The binder covers a surface of Lactobacillales flavodoxin that is made mostly of loops, where exposed leucine and tyrosine side chains lie among small polar residues and many acidic ones. The binder is a helical protein of 73 residues that meets this surface with its second and third helices. All structures and changes in binding described here come from computation, not from experiment.

Target sequence: MPKALVTFASLTGNDEEIANIMTKSLVNLGIDARMVECQSVYATDFLEEDICVVVTYTYGAAADLPDEIVDLYEELSDVDLTGKIFATLGSGEYDYEEFCKSVDDFTEQFKQTGAIQAGEAVKIELYPEDEDIPLIEQLAQQCVDSYQQHQ

Starting binder sequence: SMMEELAATLRYDYERVGQMTMAEIRALMKEIDRGMQTVARYYADEPGAEEVLELFRRLNKALMAQLRELKAQ

Structure prediction before any mutation:
Amino acid sequence: MPKALVTFASLTGNDEEIANIMTKSLVNLGIDARMVECQSVYATDFLEEDICVVVTYTYGAAADLPDEIVDLYEELSDVDLTGKIFATLGSGEYDYEEFCKSVDDFTEQFKQTGAIQAGEAVKIELYPEDEDIPLIEQLAQQCVDSYQQHQ
Amino acid sequence: SMMEELAATLRYDYERVGQMTMAEIRALMKEIDRGMQTVARYYADEPGAEEVLELFRRLNKALMAQLRELKAQ
Repeated sequence: MPKALVTFASLTGNDEEIANIMTKSLVNLGIDARMVECQSVYATDFLEEDICVVVTYTYGAAADLPDEIVDLYEELSDVDLTGKIFATLGSGEYDYEEFCKSVDDFTEQFKQTGAIQAGEAVKIELYPEDEDIPLIEQLAQQCVDSYQQHQ
Repeated sequence: SMMEELAATLRYDYERVGQMTMAEIRALMKEIDRGMQTVARYYADEPGAEEVLELFRRLNKALMAQLRELKAQ
């Protein structure tokens, strides 16, 4: 049974809900998926997983990474995740110039590890509405498809 | 204090979630996001800040649930 780690940074609960939908979608597809707050995760934890998922919000106009996920971001530069599958999701606000920049930052960081991007990052304004759920479910399916292709 | 006043406002809004329109809910969720970022970044060490952040989270979750209920009607 393929394993997945879905880790998240969440201030308001919005990104926790995104992570919850993603985790449930992976479980429904037969993945042994677990959801863990980013404060409890080291980048080396991804070495034990087949599918690596980060869900992160973006701080306001400065487009900063959440303070609680900076260590994970930096640690990714030191791990080799070749052969692993990754996906990135998160929330932001369209009112800011750099919509969901933290999600893009993690996408580029994962690419440097050698991990394979499953699909286009899912970027959500504020909180996941009904229209966003199919996009999250599609990304979960893309994780499974990518895993199967690289067996 | 600023934290005590904010806590009172958040509790008041929490009791009123069922009376809000979808537009009011969406506007308030955006204000919560901005308010929490401000408190977490600039006022985290203030007495009562931790309680205020928890009240923000509680209100935001209630607003998400109410918005889904209204959309189902």

The covered surface includes the target's Leu11 to Asn14 segment and the loops carrying Tyr59, Glu93 and Tyr127. Each variant is made from and compared with the reference, the best design up to that point, which is initially the starting binder.

## Variant 1: Asn60Gly

Asn60, in the binder's third helix, hydrogen bonds to the target's Asn14 and to the backbone of Thr12. With glycine in its place, the variant is predicted to bind worse and is set aside. No reliable bound arrangement emerges, so its contacts cannot be read. Glycine has no side chain to make these bonds and also tends to loosen helices, and either effect could contribute.

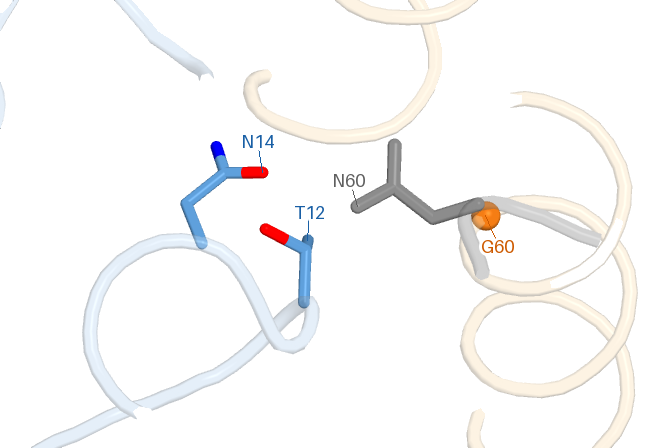
Asn60Gly, with the old side chain in gray, the new residue in orange, and target residues Thr12 and Asn14 in blue. Throughout, dashed lines are the polar contacts of just the one model drawn; the text follows the consensus of the predictions, so the two can differ.

## Variant 2: Asp33Tyr

In the binder's second helix, Asp33 rests against the target's Thr12 and Leu126, close to the like charge of Glu93. Tyrosine here scores far above the starting design, and this variant becomes the reference. The new side chain lies against the target's Ser91, Gly92, Glu93 and Leu126, hydrogen bonding to Ser91 and to the backbone of both Ser91 and Gly92. The gain probably comes from reaching polar partners that the short aspartate cannot.

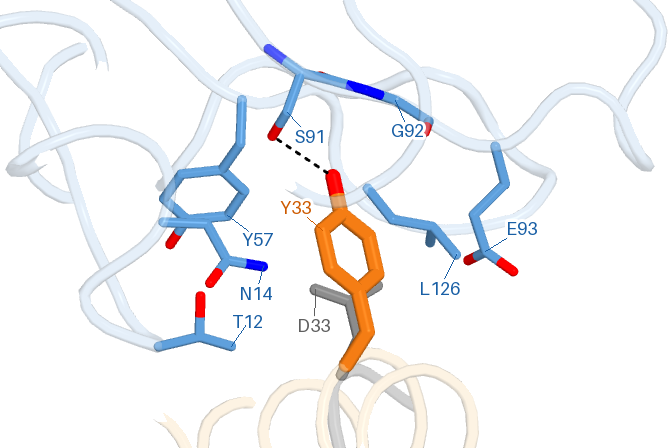
Asp33Tyr among target residues Thr12, Ser91, Gly92, Glu93 and Leu126.

## Variant 3: Met29Asp + Arg68Glu

The binder's Met29, in the second helix, packs against target Tyr127, while its Arg68, in the third, forms a salt bridge with target Glu17. Making both acidic puts the variant far below the reference. Asp29 only grazes the target, and Glu68 loses the salt bridge and sits near the negative charge of target Asp130. Lost nonpolar packing and charge repulsion are both plausible causes, which this pair alone cannot separate.

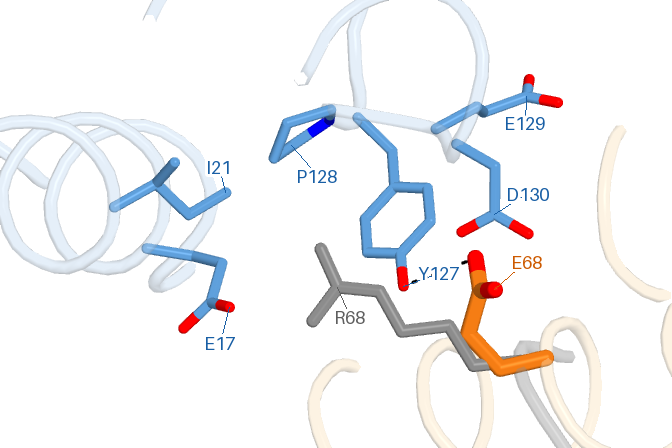
Arg68Glu with target residues Glu17, Tyr127, Glu129 and Asp130.

## Variant 4: Met36Tyr

Tyrosine replaces the binder's Met36, a second-helix residue lying over the target's Leu11 and Thr12. The variant is predicted to bind worse. The ring touches the same residues, but the binder's nearby Tyr33 loses its hydrogen bonds to the target's Ser91 side chain and Gly92 backbone. A bulky, rigid ring may shift how the helix sits, at its neighbor's expense.

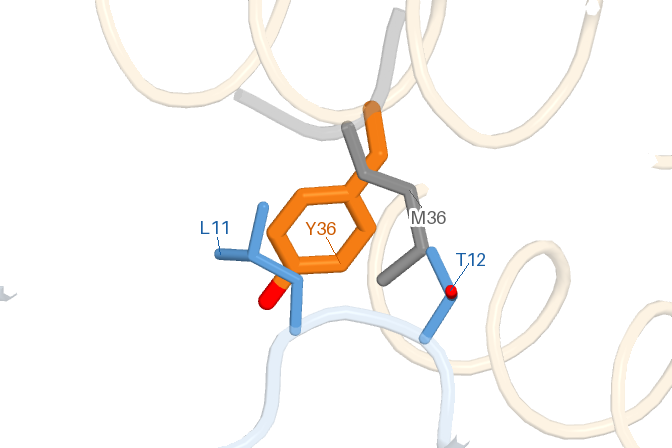
Met36Tyr beside target residues Leu11 and Thr12.

## Variant 5: Arg57Tyr + Arg68Glu

Both replacements fall in the binder's third helix, where Arg57 hydrogen bonds to the backbone of target Leu11 and Arg68 pairs with target Glu17. The combination scores above the reference, and both are carried forward. The binder's new Tyr57 rests on the target's Thr12 and Gly13 and hydrogen bonds to Glu16, while Glu68 again lies near target Asp130. These contacts make the tyrosine the likelier source of the gain, although neither replacement is tested alone.

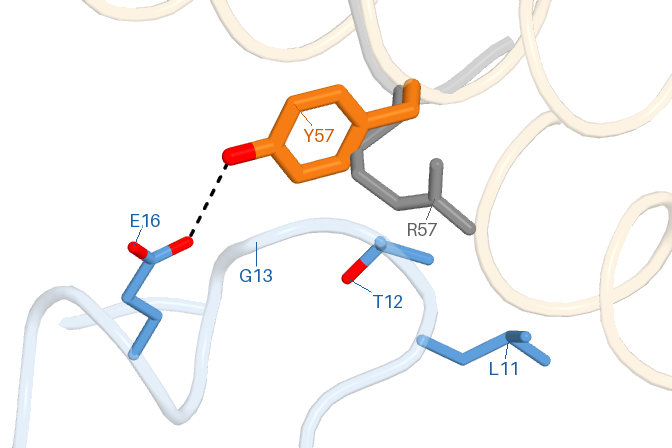
Arg57Tyr with target residues Leu11, Thr12, Gly13 and Glu16.

## Variant 6: Lys30Asn + Tyr33Leu

Lys30, in the binder's second helix, forms a salt bridge with target Asp95 and touches Leu126, and Tyr33 hydrogen bonds to the target's Ser91 and Gly92. With asparagine and leucine in these places, predicted binding is far worse. The binder cannot be placed on the target with confidence. Removing both a favorable charge and a hydrogen-bonding hydroxyl may leave this helix poorly anchored.

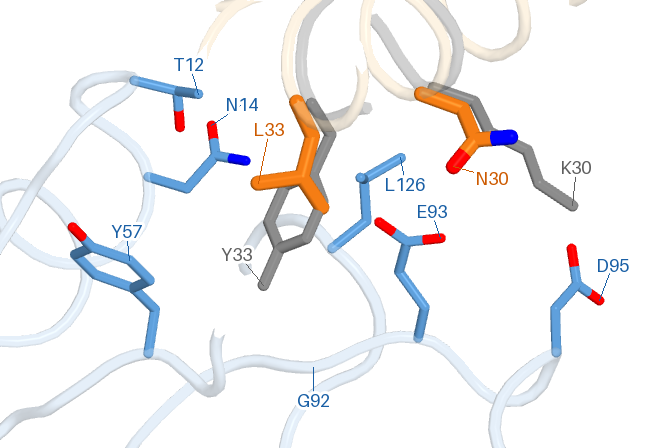
Lys30Asn + Tyr33Leu with target residues Gly92, Glu93, Asp95 and Leu126.

## Variant 7: Tyr33Leu + Asn60Asp

Leucine again replaces the binder's Tyr33, the partner of target Ser91 and Gly92, and aspartate replaces its Asn60, the partner of target Thr12 and Asn14. This variant falls far below the reference, and its bound position is also uncertain. Aspartate keeps the shape of asparagine but cannot donate a side-chain hydrogen bond, so the pair probably weakens polar anchoring on both helices.

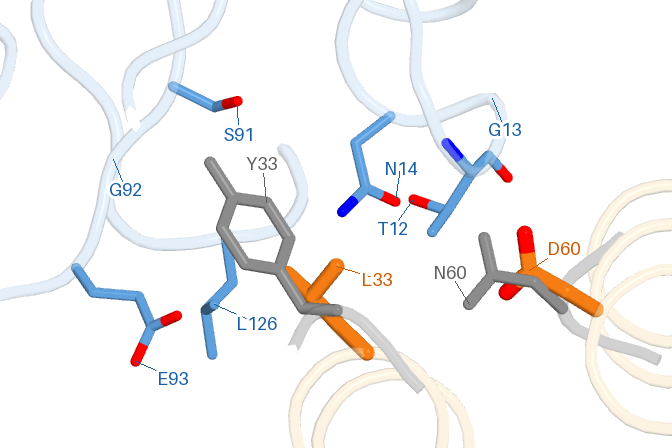
Tyr33Leu + Asn60Asp with target residues Thr12, Asn14, Ser91 and Gly92.

## Variant 8: Ile32Leu + Ala40Leu

In the binder's second helix, Ile32 makes only glancing contact with target Thr12, and Ala40 sits against target Leu11. Leucine at both positions is predicted to bind far worse. Leu32 remains marginal, whereas Leu40 reaches target Tyr59 as well as Leu11. Meanwhile the binder's Tyr33 loses contacts with target Ser91 and Glu93. Extra bulk at position 40 may displace the helix, but an effect of Leu32 on the binder's own packing cannot be excluded.

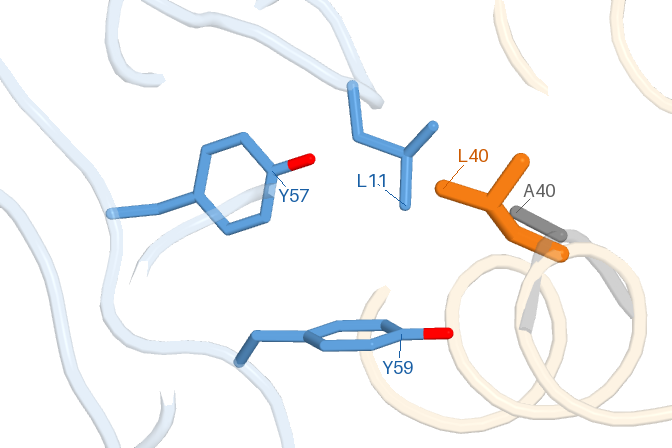
Ala40Leu near the target's Leu11, Tyr57 and Tyr59.

## Variant 9: Tyr33Leu

Here the only change is at the binder's Tyr33, which contacts the target's Ser91 to Glu93 stretch and Leu126. The variant scores far below the reference. Leu33 touches target Thr12 and Glu93 but makes no hydrogen bond, suggesting that nonpolar contact is not enough at this site. This replacement suffices for a large loss, so variants 6 and 7 say little about Lys30Asn or Asn60Asp individually.

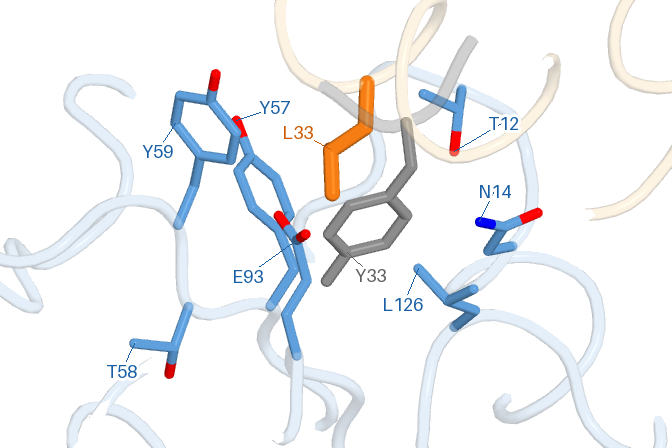
Tyr33Leu with target residues Thr12, Asn14, Glu93 and Leu126.

## Variant 10: Tyr57Leu + Lys71Arg

The binder's Tyr57 covers target Thr12 and Gly13 and bonds to Glu16, while its Lys71, near the end of the third helix, pairs with target Glu129 and Asp130. Changing them to leucine and arginine gives worse predicted binding. Arg71 preserves the salt bridges, but Leu57 retains only the contact with Thr12. The loss of the ring and its hydroxyl is therefore the more plausible cause.

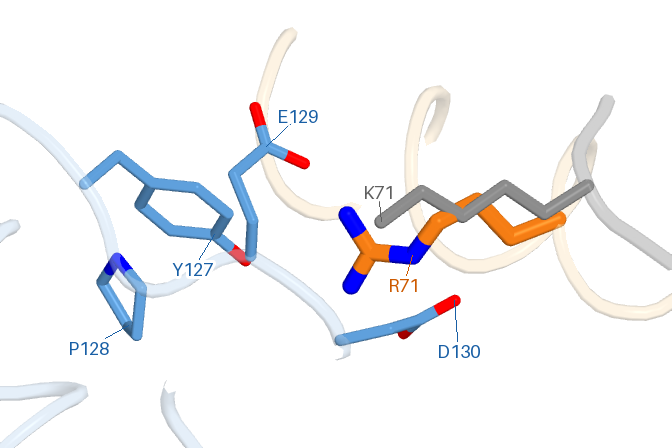
Lys71Arg beside target residues Tyr127, Pro128, Glu129 and Asp130.

## Variant 11: Gln37Met

Gln37, in the binder's second helix, lies against the target's Leu11 and Tyr59 and hydrogen bonds to the backbone of Gly60. The methionine variant scores below the reference. Met37 contacts the target's Tyr57 and Tyr59 but gives up Leu11 and the hydrogen bond, and the binder's Tyr33 and Arg41 also lose some packing. An amide may suit this mix of rings and exposed backbone better than a nonpolar chain of similar length.

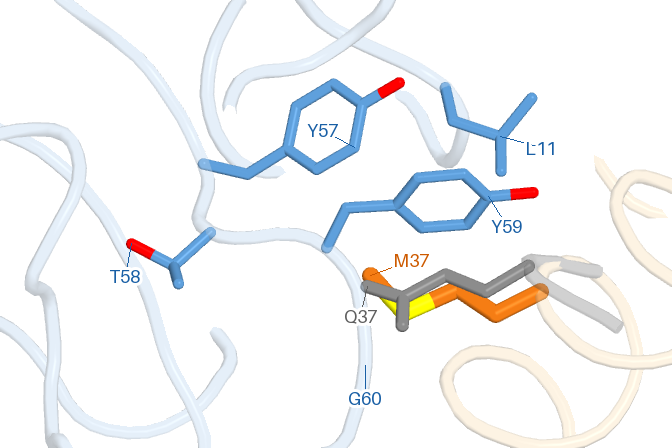
Gln37Met with the target's Leu11, Tyr57, Tyr59 and Gly60.

## Variant 12: Met29Gln + Tyr33Gln

Glutamine replaces both the binder's Met29, which leans on target Tyr127, and its Tyr33, which bonds to target Ser91 and Gly92. The result is predicted to bind far worse. Gln29 scarcely reaches the target, and Gln33 touches Thr12 and Leu126 there without forming hydrogen bonds. The binder's Lys71 also loses its salt bridge to target Asp130. Either replacement could account for the drop.

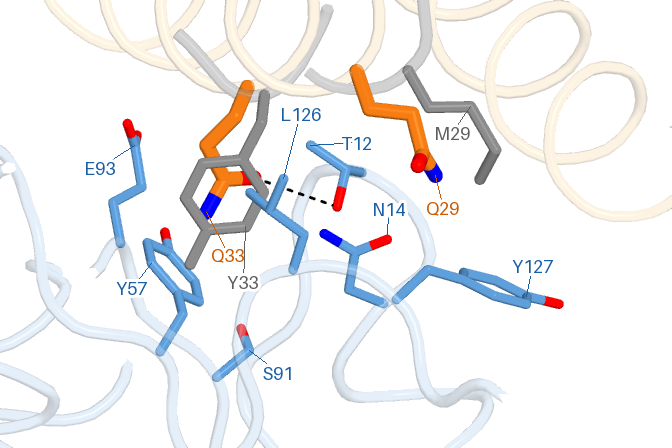
Met29Gln + Tyr33Gln with target residues Thr12, Ser91, Leu126 and Tyr127.

## Variant 13: Met29Gln

This variant keeps Tyr33 and changes only the binder's Met29, the residue against target Tyr127. It lands far below the reference. Gln29 hardly touches the ring, and contacts gained elsewhere evidently do not compensate. Since glutamine and methionine are similar in size, the likely requirement is a nonpolar surface against Tyr127, which also fits the result with aspartate in variant 3.

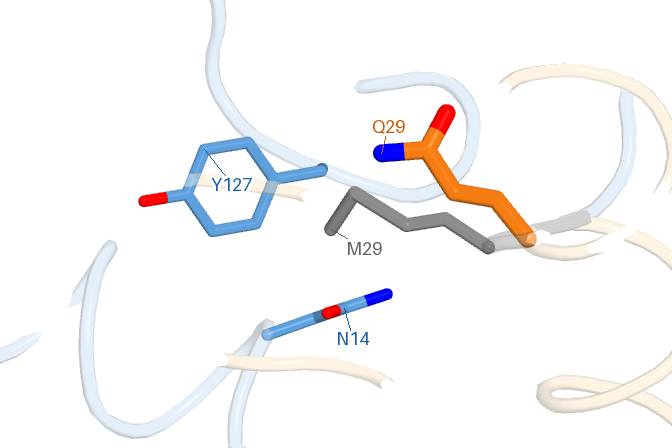
Met29Gln near target residues Asn14 and Tyr127.

## Variant 14: Ile32Val + Tyr33Glu

The binder's Ile32, which just brushes target Thr12, becomes valine, and its Tyr33, bonded to target Ser91 and Gly92, becomes glutamate. The pair is predicted to bind better and becomes the reference. Val32 remains peripheral, while Glu33 hydrogen bonds to the target's Thr12 and Asn14 and packs against Thr12 and Leu126. Position 33 thus appears to have an alternative set of polar partners, usable even by an acidic residue. Valine's share in the gain is unresolved.

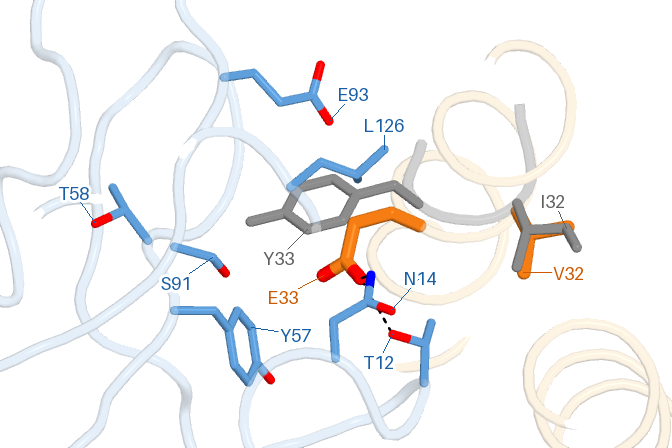
Ile32Val + Tyr33Glu with target residues Thr12, Asn14, Ser91 and Leu126.

## Variant 15: Glu33Asp

Aspartate shortens the binder's Glu33, the partner of target Thr12 and Asn14, by one methylene group while keeping its charge. The variant scores below the reference. Asp33 still touches target Thr12 and Leu126, but the hydrogen bonds are gone and its charge lies near target Glu93, as in the starting design. Length seems to determine whether the carboxylate reaches its partners.

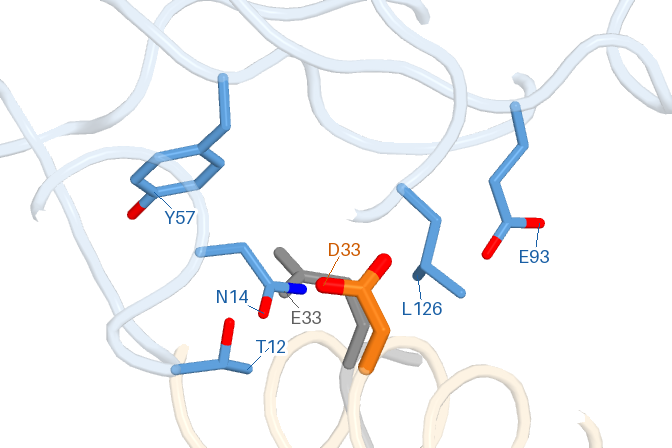
Glu33Asp among target residues Thr12, Asn14, Glu93 and Leu126.

## Variant 16: Glu33Leu

Leucine removes the carboxylate through which the binder's Glu33 bonds to target Thr12 and Asn14. Predicted binding is far worse. Leu33 rests on target Thr12 and Glu93 with no polar link to either. Leucine now trails both tyrosine and glutamate by a large margin, supporting the inference that hydrogen bonding matters more here than avoiding a negative charge.

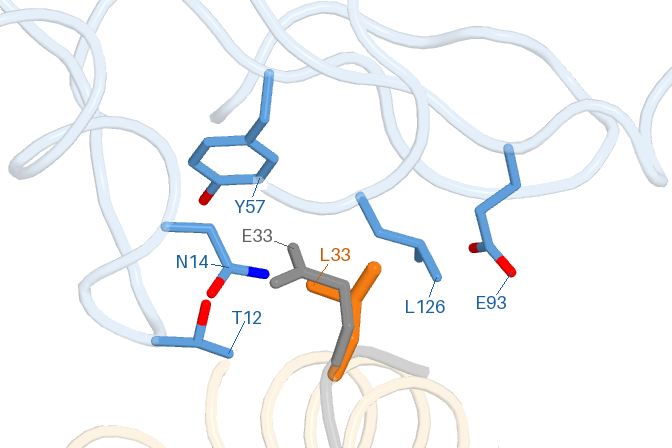
Glu33Leu with target residues Thr12, Asn14, Glu93 and Leu126.

## Variant 17: Arg34Lys + Gln37Met

In the binder's second helix, Arg34 forms salt bridges with target Glu93 and Asp95, and Gln37 now lies against the target's Leu11, Tyr57 and Tyr59. With lysine and methionine, the design scores below the reference. Met37 keeps those packing partners, but Lys34 loses the salt bridges and only skims target Tyr96. Lysine may lack the reach of arginine, although Gln37Met was unfavorable alone and could share responsibility.

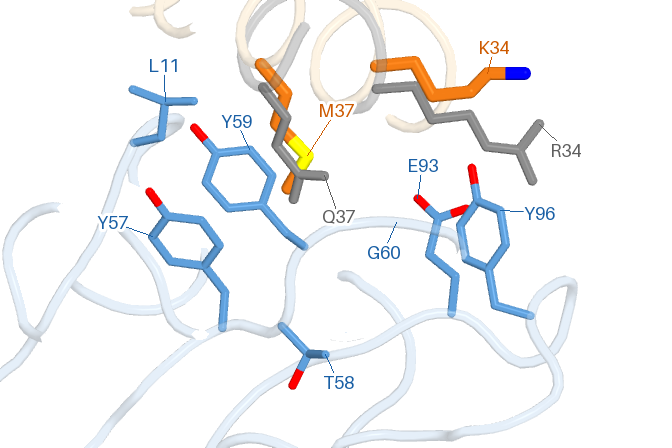
Arg34Lys + Gln37Met with the target's Leu11, Tyr57, Tyr59, Glu93 and Tyr96.

## Variant 18: Met36Leu

The binder's Met36, over target Leu11 and Thr12, is exchanged for the similarly hydrophobic leucine. This variant is predicted to bind far worse. Leu36 touches the same residues, so its own contacts do not explain the size of the loss. The binder's Gln37 and Ala40, however, both lose contact with Leu11. As with tyrosine, a side chain less flexible than methionine may disturb the fit of its neighbors.

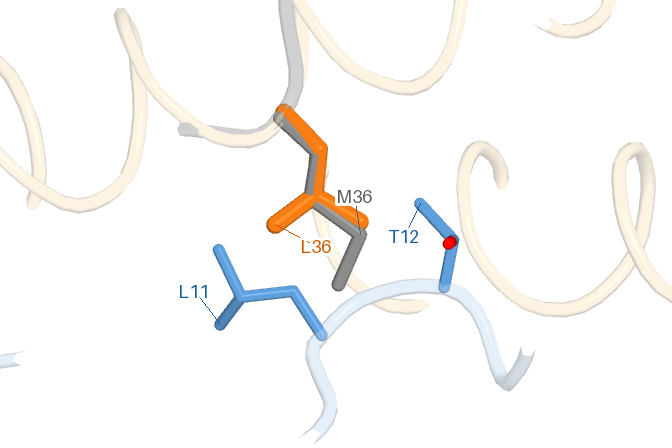
Met36Leu beside target residues Leu11 and Thr12.

## Variant 19: Arg34Tyr

Tyrosine takes the place of the binder's Arg34, which pairs with target Glu93 and Asp95. The variant scores below the reference and is not kept. Tyr34 makes only slight contact with target Tyr59, and a new hydrogen bond from the binder's Thr38 to that residue apparently does not offset the missing salt bridges. The acidic loop seems to favor arginine's long, positively charged side chain.

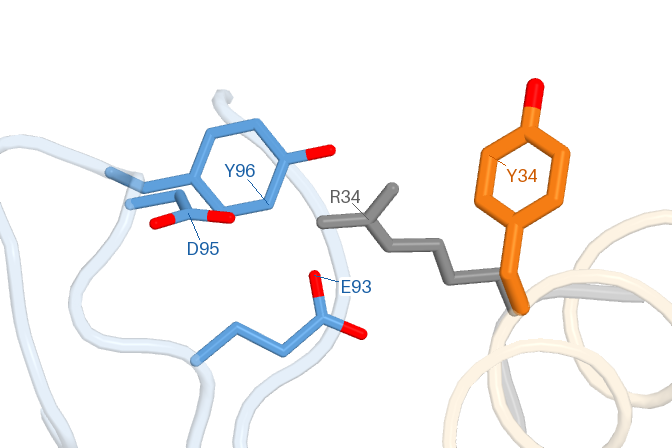
Arg34Tyr with target residues Glu93, Asp95 and Tyr96.

## The resulting design and the target's preferences

The best design is variant 14, which is predicted to bind far better than the start and has a confidently modelled interface. It carries Ile32Val + Asp33Glu + Arg57Tyr + Arg68Glu.

Final binder sequence: SMMEELAATLRYDYERVGQMTMAEIRALMKEVERGMQTVARYYADEPGAEEVLELFYRLNKALMAQLEELKAQ

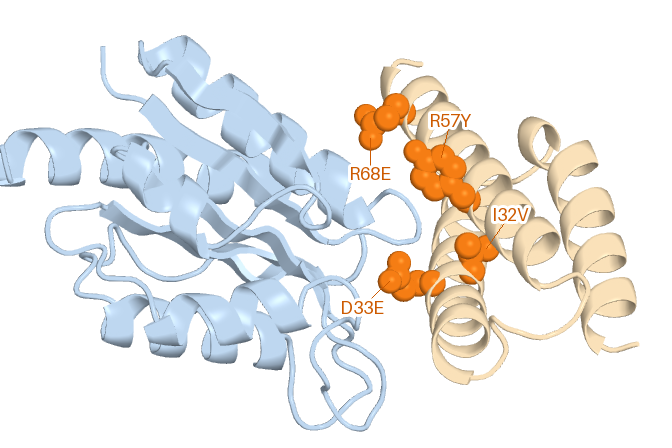
The whole final complex, with the target in pale blue, the binder in pale orange and the side chains that differ from the start as orange spheres.

The predictions favor a binder whose position 33 is long enough and polar enough to hydrogen bond into the target's loops, either as glutamate to Thr12 and Asn14 or as tyrosine to Ser91 and Gly92. Aspartate appears too short, leucine scores far lower, and glutamine, tried only in a pair, forms no such bonds. Around this anchor, they favor the binder's Asn60 facing target Thr12 and Asn14, Gln37 beside target Tyr59, and probably Tyr57 reaching target Glu16.

For nonpolar contact, the predictions favor methionine at binder position 29, against target Tyr127, and at position 36, against target Leu11 and Thr12. Polar replacements at 29 and branched or aromatic ones at 36 are disfavored, and position 40 may be best kept small.

Toward the target's acidic residues, they favor arginine at binder position 34, paired with Glu93 and Asp95. The binder's Arg26, Lys30, Arg41 and Lys71 supply further salt bridges, though none is tested alone, and Val32 and Glu68 are retained without separate evidence of benefit. Overall, the predictions favor keeping these charge pairs and warn against trading a well-placed hydrogen-bonding side chain for a purely hydrophobic one.